# Mutating a minibinder against ribosomal silencing factor RsfS

The target, RsfS from Gammaproteobacteria: MNIEKSIDTILKVLEDNKALDVIVFEVSKLTSISDYMIIASGRSSRQVNSISEKVTEAAKENGLVLLGTEGKKEGDWVLVDLGDIIVHIMHPDTREYYQLEKLWSSVTIEAEQAEKAEQGQ

The starting 76-residue minibinder: SHERIPYAPAKRLARRLLAEIENEEEKEILRKILKALEQGKSPEEVIKLIEELFKKVSSKDVKIQNSLEFIRRIMQ

Modelled complex:
């Protein structure tokens, strides 16, 4: 299954399960960890765990790579490792504290400044 | 008994980064980081090892630098 279909499959699962504030980062030029990071929230620890289970079920059903999951016990931050895609499902309080989106914005700004410097302008 | 919130994500991310590093000295420090996370060492101890690795990684390895910064930030 190509990467675009894989992302669409995951986004559909997140939507069907009422995940909040879903965002997709294409990070292949920013980090060695993965090509895409998907970040979403559940309204409660129980919903975070439920959404993460639906994501892993959908990955298995659709033949996506599933390398593992982390953090399911407490429902604060569940990481689903799908190889080229990493999905972060977080309680809103935990998401606010760690501000993962801000890290990628910060890194993107630094990359843009370096690109401008290379251009000689 | 129960793991601090960032340790499980940090371990997965560190394992992913370990697969991407070719330099053996850098890999050895990253293995120490992973071991410290597995053992539940304090955030301060983990960050110290991360900073040690930062000193070894070339400034031109931007993707590795960013990956390591991501892990460092979540350990704060």
């Amino acid at each position: 299954m190509n990467i675009e279909k894989s992302i669409d499959t995951i986004l559909k699962v997140l939507e069907d399960n009422k995940a909040l504030d879903v965002i997709v980062f294409e990070v292949s030029k920013l980090t060695s960890i993965s090509d895409y990071m998907i970040i979403a929230s559940g309204r409660s620890s129980r919903q975070v765990n439920s959404i993460s289970e639906k994501v892993t079920e959908a990955a298995k059903e659709n033949g996506l790579v599933l390398l593992g999951t982390e953090g399911k016990k407490e429902g604060d931050w569940v990481l689903v490792d799908l190889g080229d895609i990493i999905v972060h499902i977080m309680h809103p309080d935990t998401r606010e504290y760690y501000q993962l989106e801000k890290l990628w914005s910060s890194v993107t700004i630094e990359a843009e400044q370096a690109e401008k410097a290379e251009q000689g302008q | 008994s129960h793991e601090r919130i960032p340790y499980a994500p940090a371990k997965r991310l560190a394992r992913r980064l370990l697969a991407e590093i070719e330099n053996e000295e850098e890999k050895e420090i990253l293995r120490k980081i992973l071991k410290a996370l597995e053992q539940g060492k304090s955030p301060e101890e983990v960050i110290k090892l991360i900073e040690e690795l930062f000193k070894k990684v070339s400034s031109k390895d931007v993707k590795i630098q960013n990956s390591l910064e991501f892990i460092r930030r979540i350990m704060q």

The binder met RsfS mainly through two helices. Helix 1 lay across the target's strands, touching nonpolar W77 and L79 and acidic E70 and D81. Helix 4 ran from the target's S28–I33 loop to a hydrophobic patch around its M37, L103 and W104.

All structures and binding changes described here were computed, and none was measured in the lab. Each candidate was made from, and compared with, the best design so far, called the parent sequence. Mutations always refer to the binder.

## R73F

R73F, in helix 4, left predicted affinity about the same. The arginine had packed against target L103, and the phenylalanine did too, also reaching target Q99. Binder F70 lost touch with target L100. A ring apparently served as well as arginine's long stem, but the mutation was not kept.

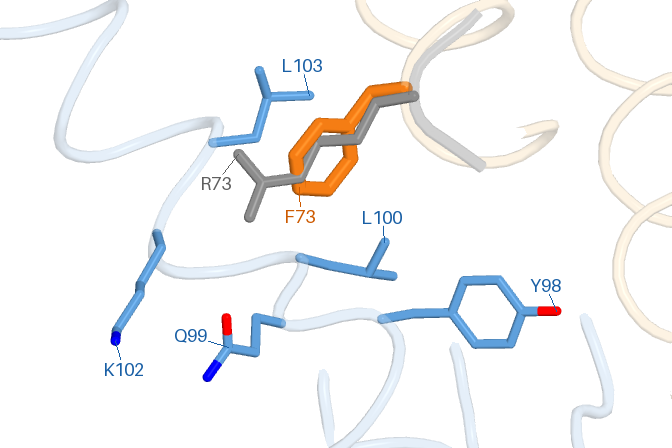
R73F near target Q99 and L103, with the old side chain gray, the new one orange and target residues blue. The close-ups each come from a single predicted structure, whose polar contacts are dashed; the text counts only contacts that most of the models share.

## L13F and S67A

After L13F in helix 1 and S67A in helix 4, the binder was predicted to hold RsfS more loosely than the parent sequence did. F13 retained the leucine's contacts with target I33 and L79 and added I86 and H88. A67 still touched target I33 but lost the serine's hydrogen bonds to target T31 and the S32 backbone. Either those lost bonds or the bulkier ring could have been responsible.

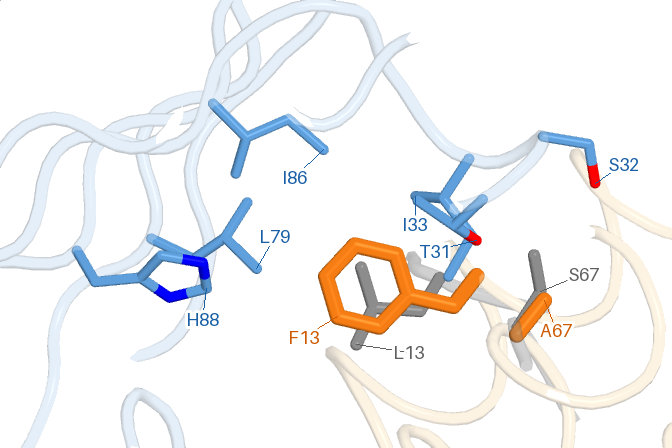
L13F and S67A among target T31, S32, I33, L79, I86 and H88.

## H2N

Under H2N, in the binder's N-terminal loop, the modelled interface became weaker. Neither histidine nor asparagine touched the target steadily, so the contacts did not explain the decline.

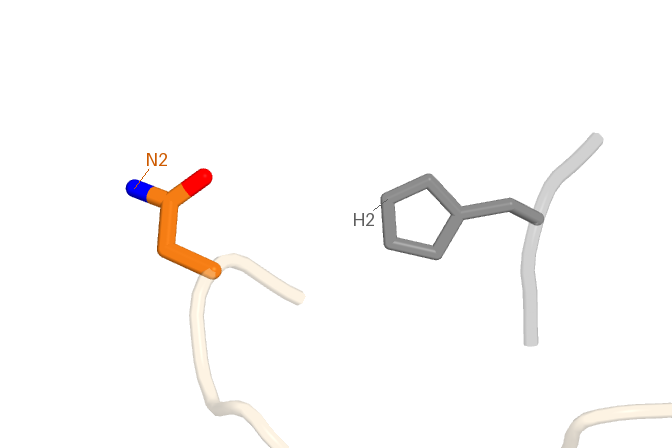
H2N, with the old binder laid onto the new pose and no target residue close enough to draw.

## R15H

The R15H variant, altered in helix 1, was a weaker predicted binder than the parent sequence. Arginine had formed a salt bridge with target E70, whereas the shorter, mostly uncharged histidine made no steady contact. Losing that charge pair was a plausible cause, though binder I5 also slipped off target D76 and W77.

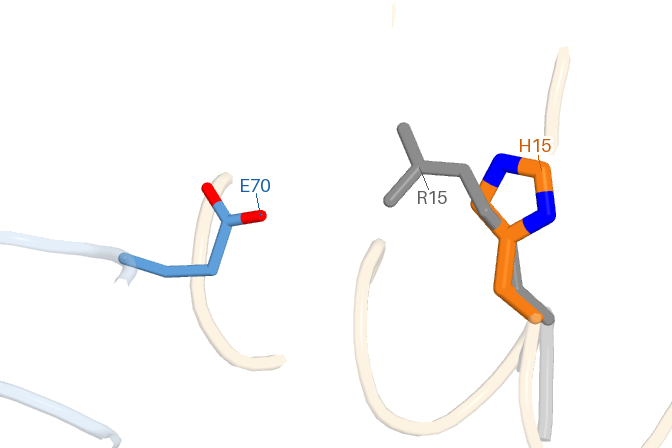
R15H beside target E70.

## E69Y

With E69Y in helix 4, computed binding deteriorated. The glutamate had only grazed target L103. Tyrosine packed against it, but binder R73 lost its own contact there, and binder I5 left target D76 and W77. The large ring may have displaced a neighbor for little return.

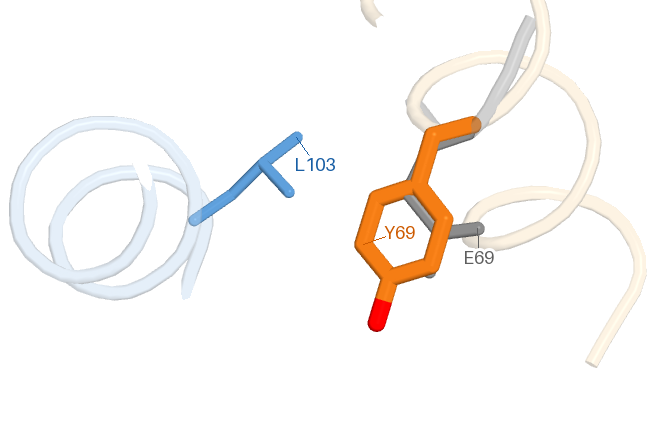
E69Y beside target L103.

## R12H

Predicted binding was improved under R12H, in helix 1. Arginine had formed salt bridges with target E70 and D81. Histidine gave these up, but still packed against target E70, L79 and D81 and hydrogen-bonded to D81. Elsewhere, the backbone of binder Q76 gained a hydrogen bond to target Y97.

A compact polar ring may have suited this partly nonpolar spot better than a long charged chain. R12H entered the parent sequence.

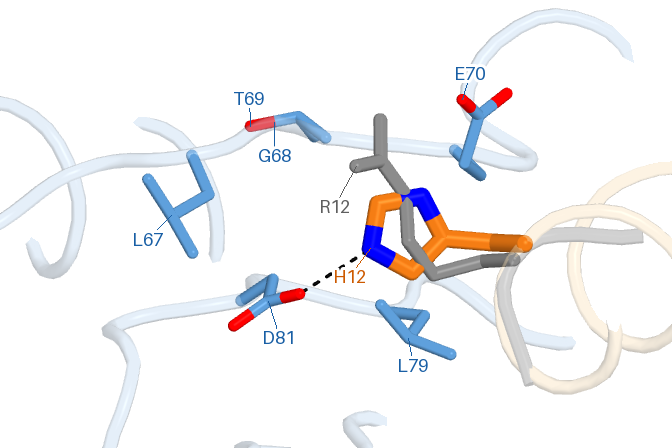
R12H against target E70, L79 and D81.

## K63H

K63H, in helix 4, lowered predicted affinity sharply. Lysine had lain along target K29 through S32 and hydrogen-bonded to the backbone of target S28. Histidine touched the same stretch but bonded to the K29 backbone instead. So similar a footprint hardly explained the size of the loss, although a rigid ring may follow this loop less well than a flexible chain.

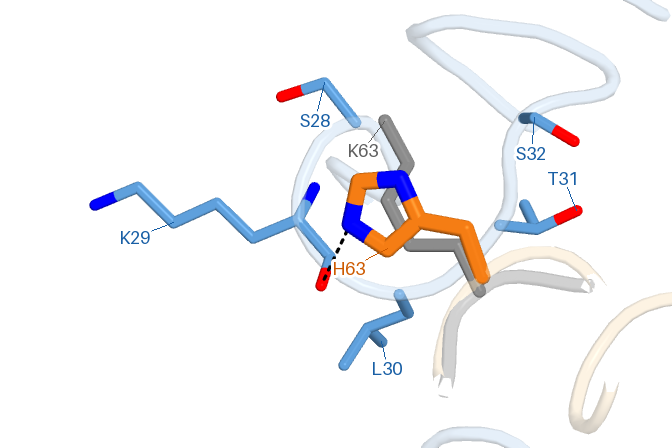
K63H along the target loop from S28 to S32.

## K63T and F70T

After K63T and F70T, both in helix 4, the modelled binder gripped RsfS far more loosely than the parent sequence did. T63 no longer reached target S28 or K29. T70 retained target L103 and W104, even hydrogen-bonding to the latter, but lost the phenylalanine's packing with target M37 and L100. Both side chains had shrunk, and their effects could not be separated.

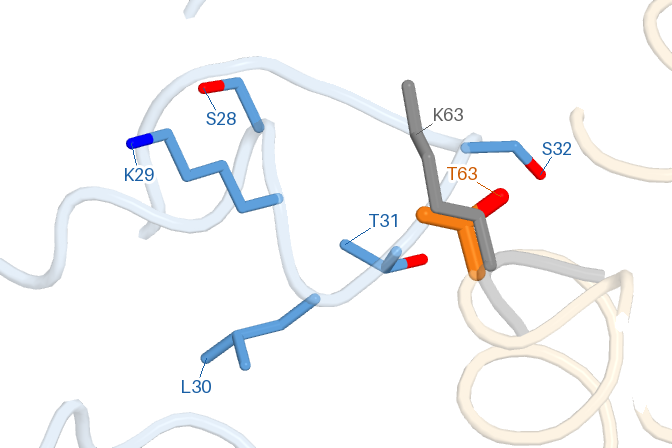
K63T beside target S28 through S32.

## I74A

Under I74A, in helix 4, the predicted interface became neither stronger nor weaker. Alanine touched target W77 as isoleucine had, and binder R73 gained a hydrogen bond to the backbone of target Y98. The extra bulk of isoleucine seemed dispensable, but the parent sequence stayed as it was.

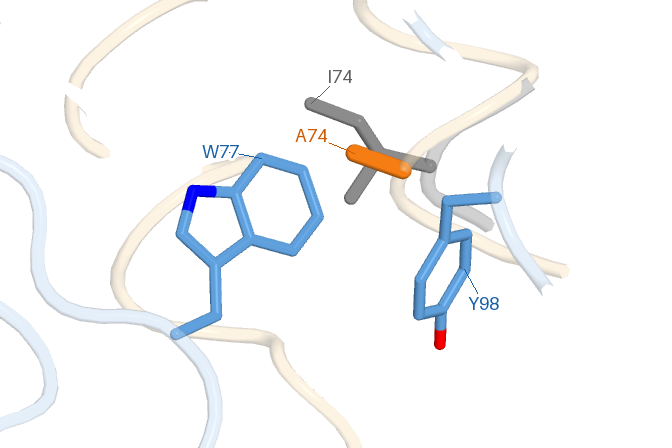
I74A near target W77 and Y98.

## R16F and F70Q

The variant with R16F in helix 1 and F70Q in helix 4 was a far weaker predicted binder than the parent sequence. R16 had formed a salt bridge with target D81 and hydrogen bonds to the backbone of target I33 and G83, while F70 had occupied the hydrophobic patch. The candidate could not be placed reliably on RsfS, so its contacts were unknown. In chemical terms, it put a nonpolar ring at a polar site and a polar amide at a nonpolar one, and either could have hurt.

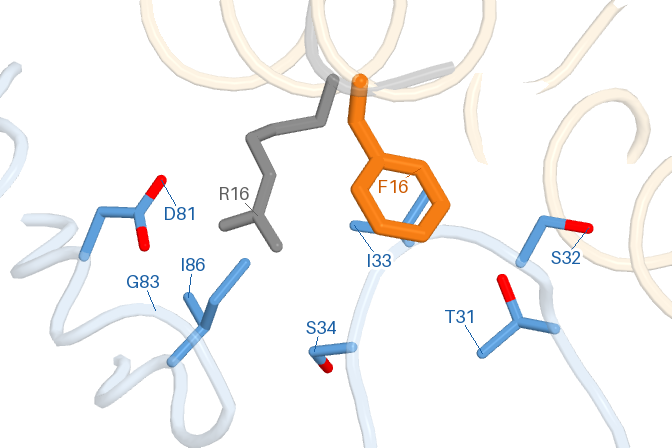
R16F near target I33, D81 and G83, with the variant laid onto the earlier design's pose.

## K63Q and F70V

With K63Q and F70V in helix 4, computed binding deteriorated severely. Glutamine reproduced the lysine's loop contacts, including the hydrogen bond to the target S28 backbone. Valine touched target L103 and W104 but fell short of M37 and L100. This pointed toward the missing ring at binder position 70, although the lysine's charge was also gone and neither mutation was tested alone.

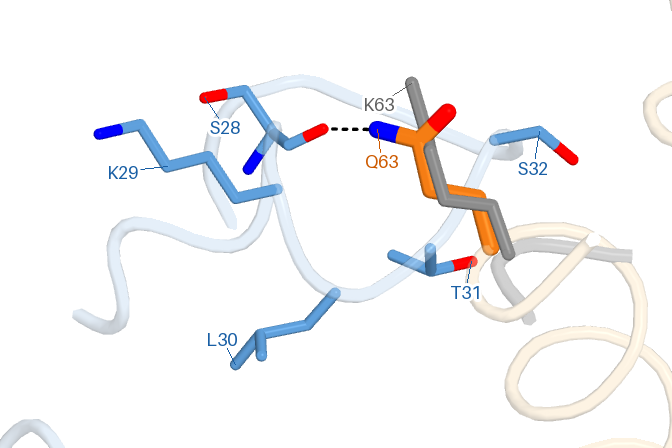
K63Q along target S28 through S32.

## Q76G

Predicted binding was impaired under Q76G, at the binder's C-terminus. The glutamine's backbone had hydrogen-bonded to target Y97, which glycine scarcely touched. Glycine has the same backbone bonding groups, so its greater flexibility may have loosened the end of the chain.

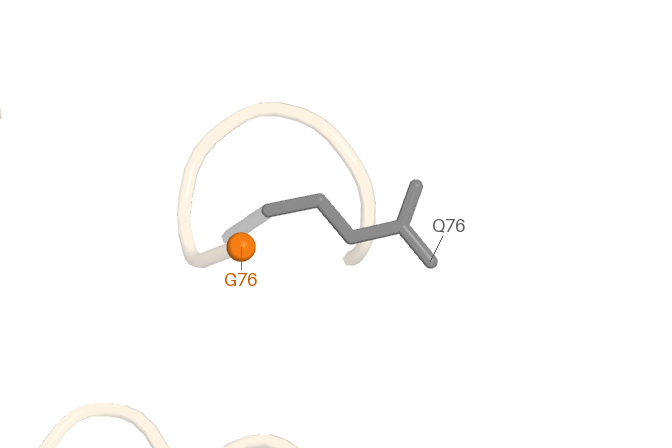
Q76G, with no target residue close enough to draw.

## E69Q

E69Q, in helix 4, kept predicted affinity essentially unchanged. Glutamine brushed target L103, as glutamate had, and also V107. The negative charge seemed to matter little at this edge of the interface, and the mutation was not adopted.

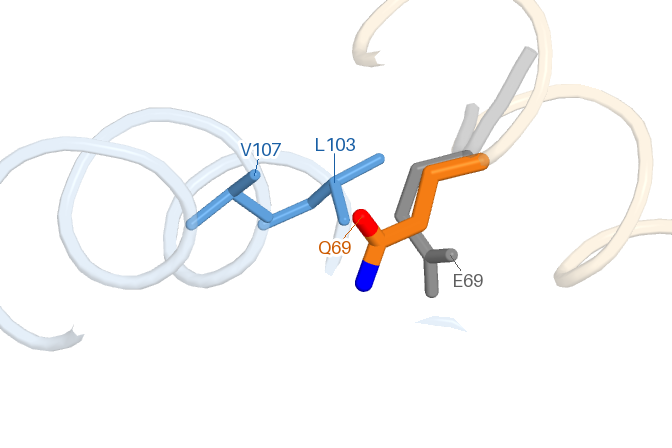
E69Q near target L103 and V107.

## P9I

After P9I, in helix 1, the binder was predicted to hold RsfS much more tightly than the parent sequence did. Proline had touched only target W77, while isoleucine packed against both W77 and L79. Binder A8 also settled against target E70, and binder R73 against target Y98.

The branched hydrophobic side chain probably covered the nonpolar strand surface more fully, and removing a proline may also have steadied the helix. P9I joined R12H in the parent sequence.

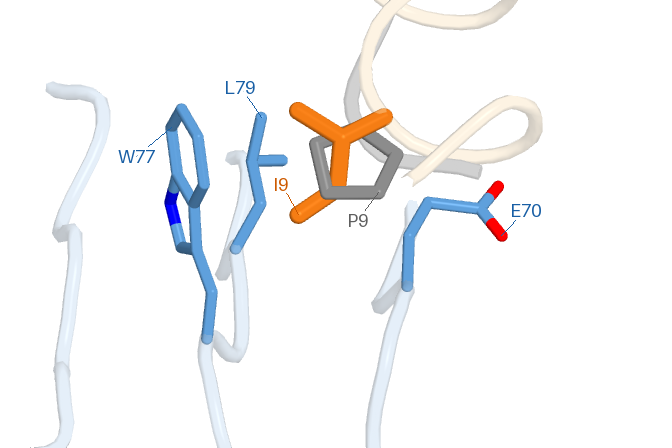
P9I beside target E70, W77 and L79.

## I5S

Under I5S, in helix 1, the modelled interface stayed about as strong. Isoleucine had no steady contact in the parent sequence, whereas serine formed hydrogen bonds with target G71, E74 and D76. Meanwhile, binder P6 lost target W77 and Y98, and binder A8 lost target E70. The lost packing may have offset the new bonds, and I5 was retained.

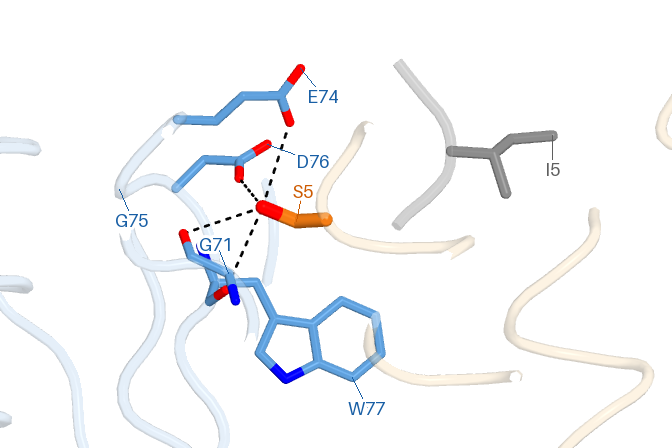
I5S near target G71, E74 and D76, with the old binder laid onto the new pose.

## R73W

The R73W variant, altered in helix 4, hardly differed from the parent sequence in predicted binding. Arginine had packed against target Y98 and L103 and hydrogen-bonded to the Q99 backbone. Tryptophan kept L103 and bonded to the Y98 backbone instead. As with phenylalanine, an aromatic side chain was tolerated without benefit, so R73 stayed.

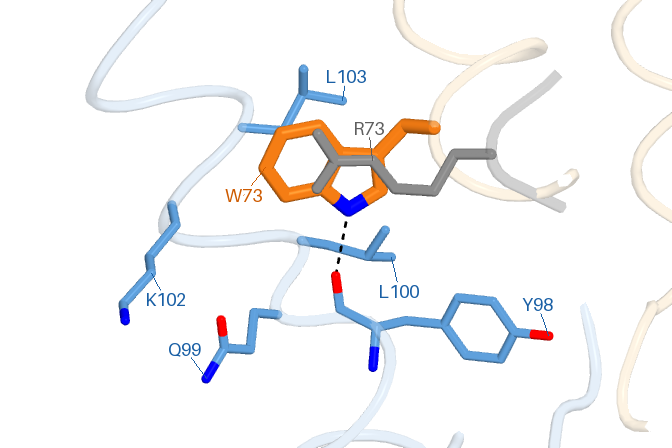
R73W near target Y98, Q99 and L103.

## E69L

With E69L in helix 4, computed binding held steady. The glutamate's slight contact with target L103 disappeared, and leucine made no steady contact of its own. This again suggested a peripheral position, and the parent sequence was unchanged.

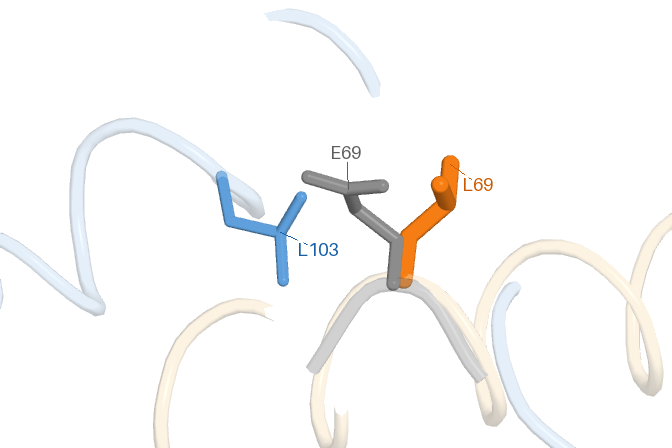
E69L near target L103.

## E69L and F70Y

Predicted binding was improved under E69L and F70Y together, both in helix 4. L69 only skimmed target L103, V107 and E110. Y70 retained the phenylalanine's packing with target M37, L103 and W104, gave up L100, added I33 and H88, and hydrogen-bonded to H88. Binder I5 also came to rest on target G71, E74 and W77.

Because E69L alone had been neutral in the same parent sequence, F70Y was the likely source of the gain. Tyrosine preserved the ring while offering a hydroxyl to a polar partner beside the patch. Both mutations were carried forward.

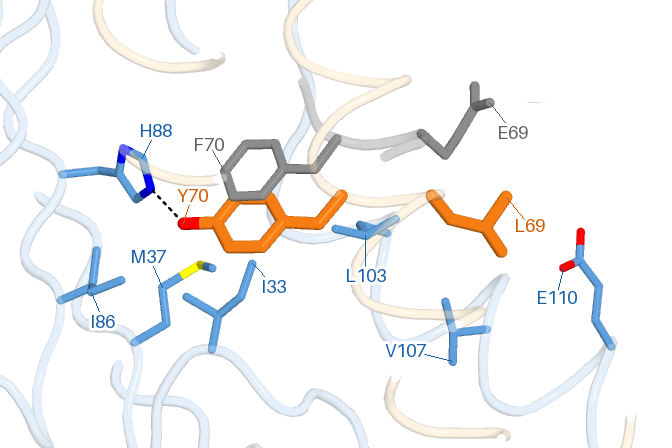
F70Y and E69L among target I33, M37, H88, L103 and V107.

## P6S and K63M

P6S in helix 1 and K63M in helix 4 together left predicted affinity about the same. Binder residue 6 remained marginal, brushing target Y98 as proline, and W77 and Y98 as serine. Methionine packed along target K29, L30 and T31 but lost the lysine's S32 contact and S28 hydrogen bond. Unless P6S compensated, a long flexible chain sufficed without charge or that bond. Neither mutation was kept.

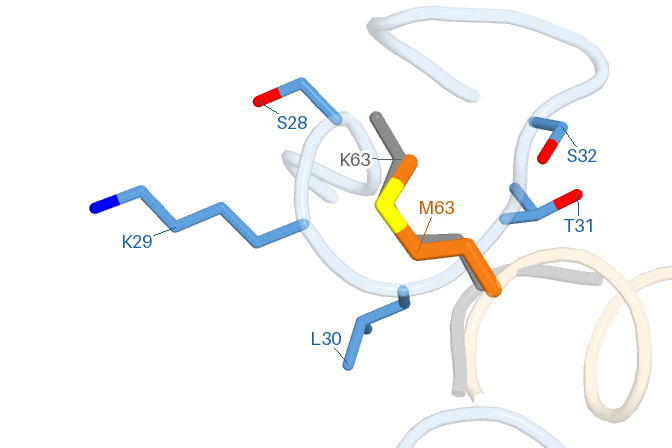
K63M along target S28 through S32.

## The final design

The best design carried P9I, R12H, E69L and F70Y. It was predicted to bind far better than the starting design, with a confidently modelled interface.

Its sequence: SHERIPYAIAKHLARRLLAEIENEEEKEILRKILKALEQGKSPEEVIKLIEELFKKVSSKDVKIQNSLLYIRRIMQ

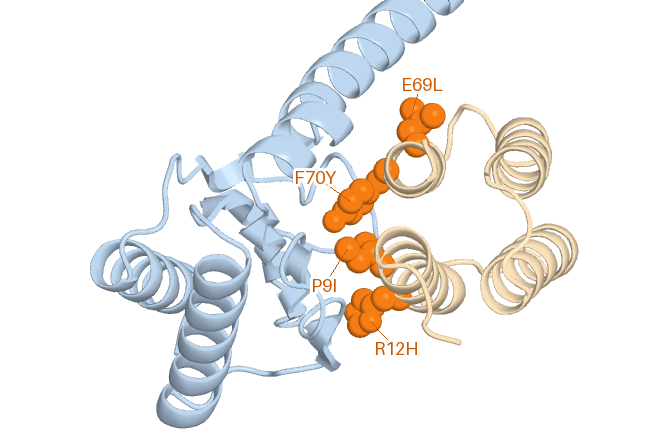
The final complex, with the target pale blue, the binder pale orange and the side chains that differ from the start as orange spheres.

## What RsfS wants from a binder

On helix 1, the predictions favored a branched hydrophobic residue at position 9, covering target W77 and L79, and histidine at 12, hydrogen-bonding to target E70 and D81. They also supported keeping binder R15, although it had no steady contact in the final model.

On helix 4, they favored an aromatic ring at position 70, ideally tyrosine reaching target H88, and a long flexible side chain such as lysine or methionine at 63, along the target's S28–S32 loop. Binder L13, R16 and S67 remained at the interface and looked worth preserving, though each was changed only in a pair. At the C-terminus, binder Q76 was preferred to glycine.

Binder positions 5, 69, 73 and 74 tolerated some substitutions with little predicted effect. The predictions argued against histidine at 63, tyrosine at 69 and asparagine at 2, and, from paired mutations only, against small or nonaromatic residues at 70. Added contacts alone did not guarantee better predicted binding, especially when neighboring residues lost theirs.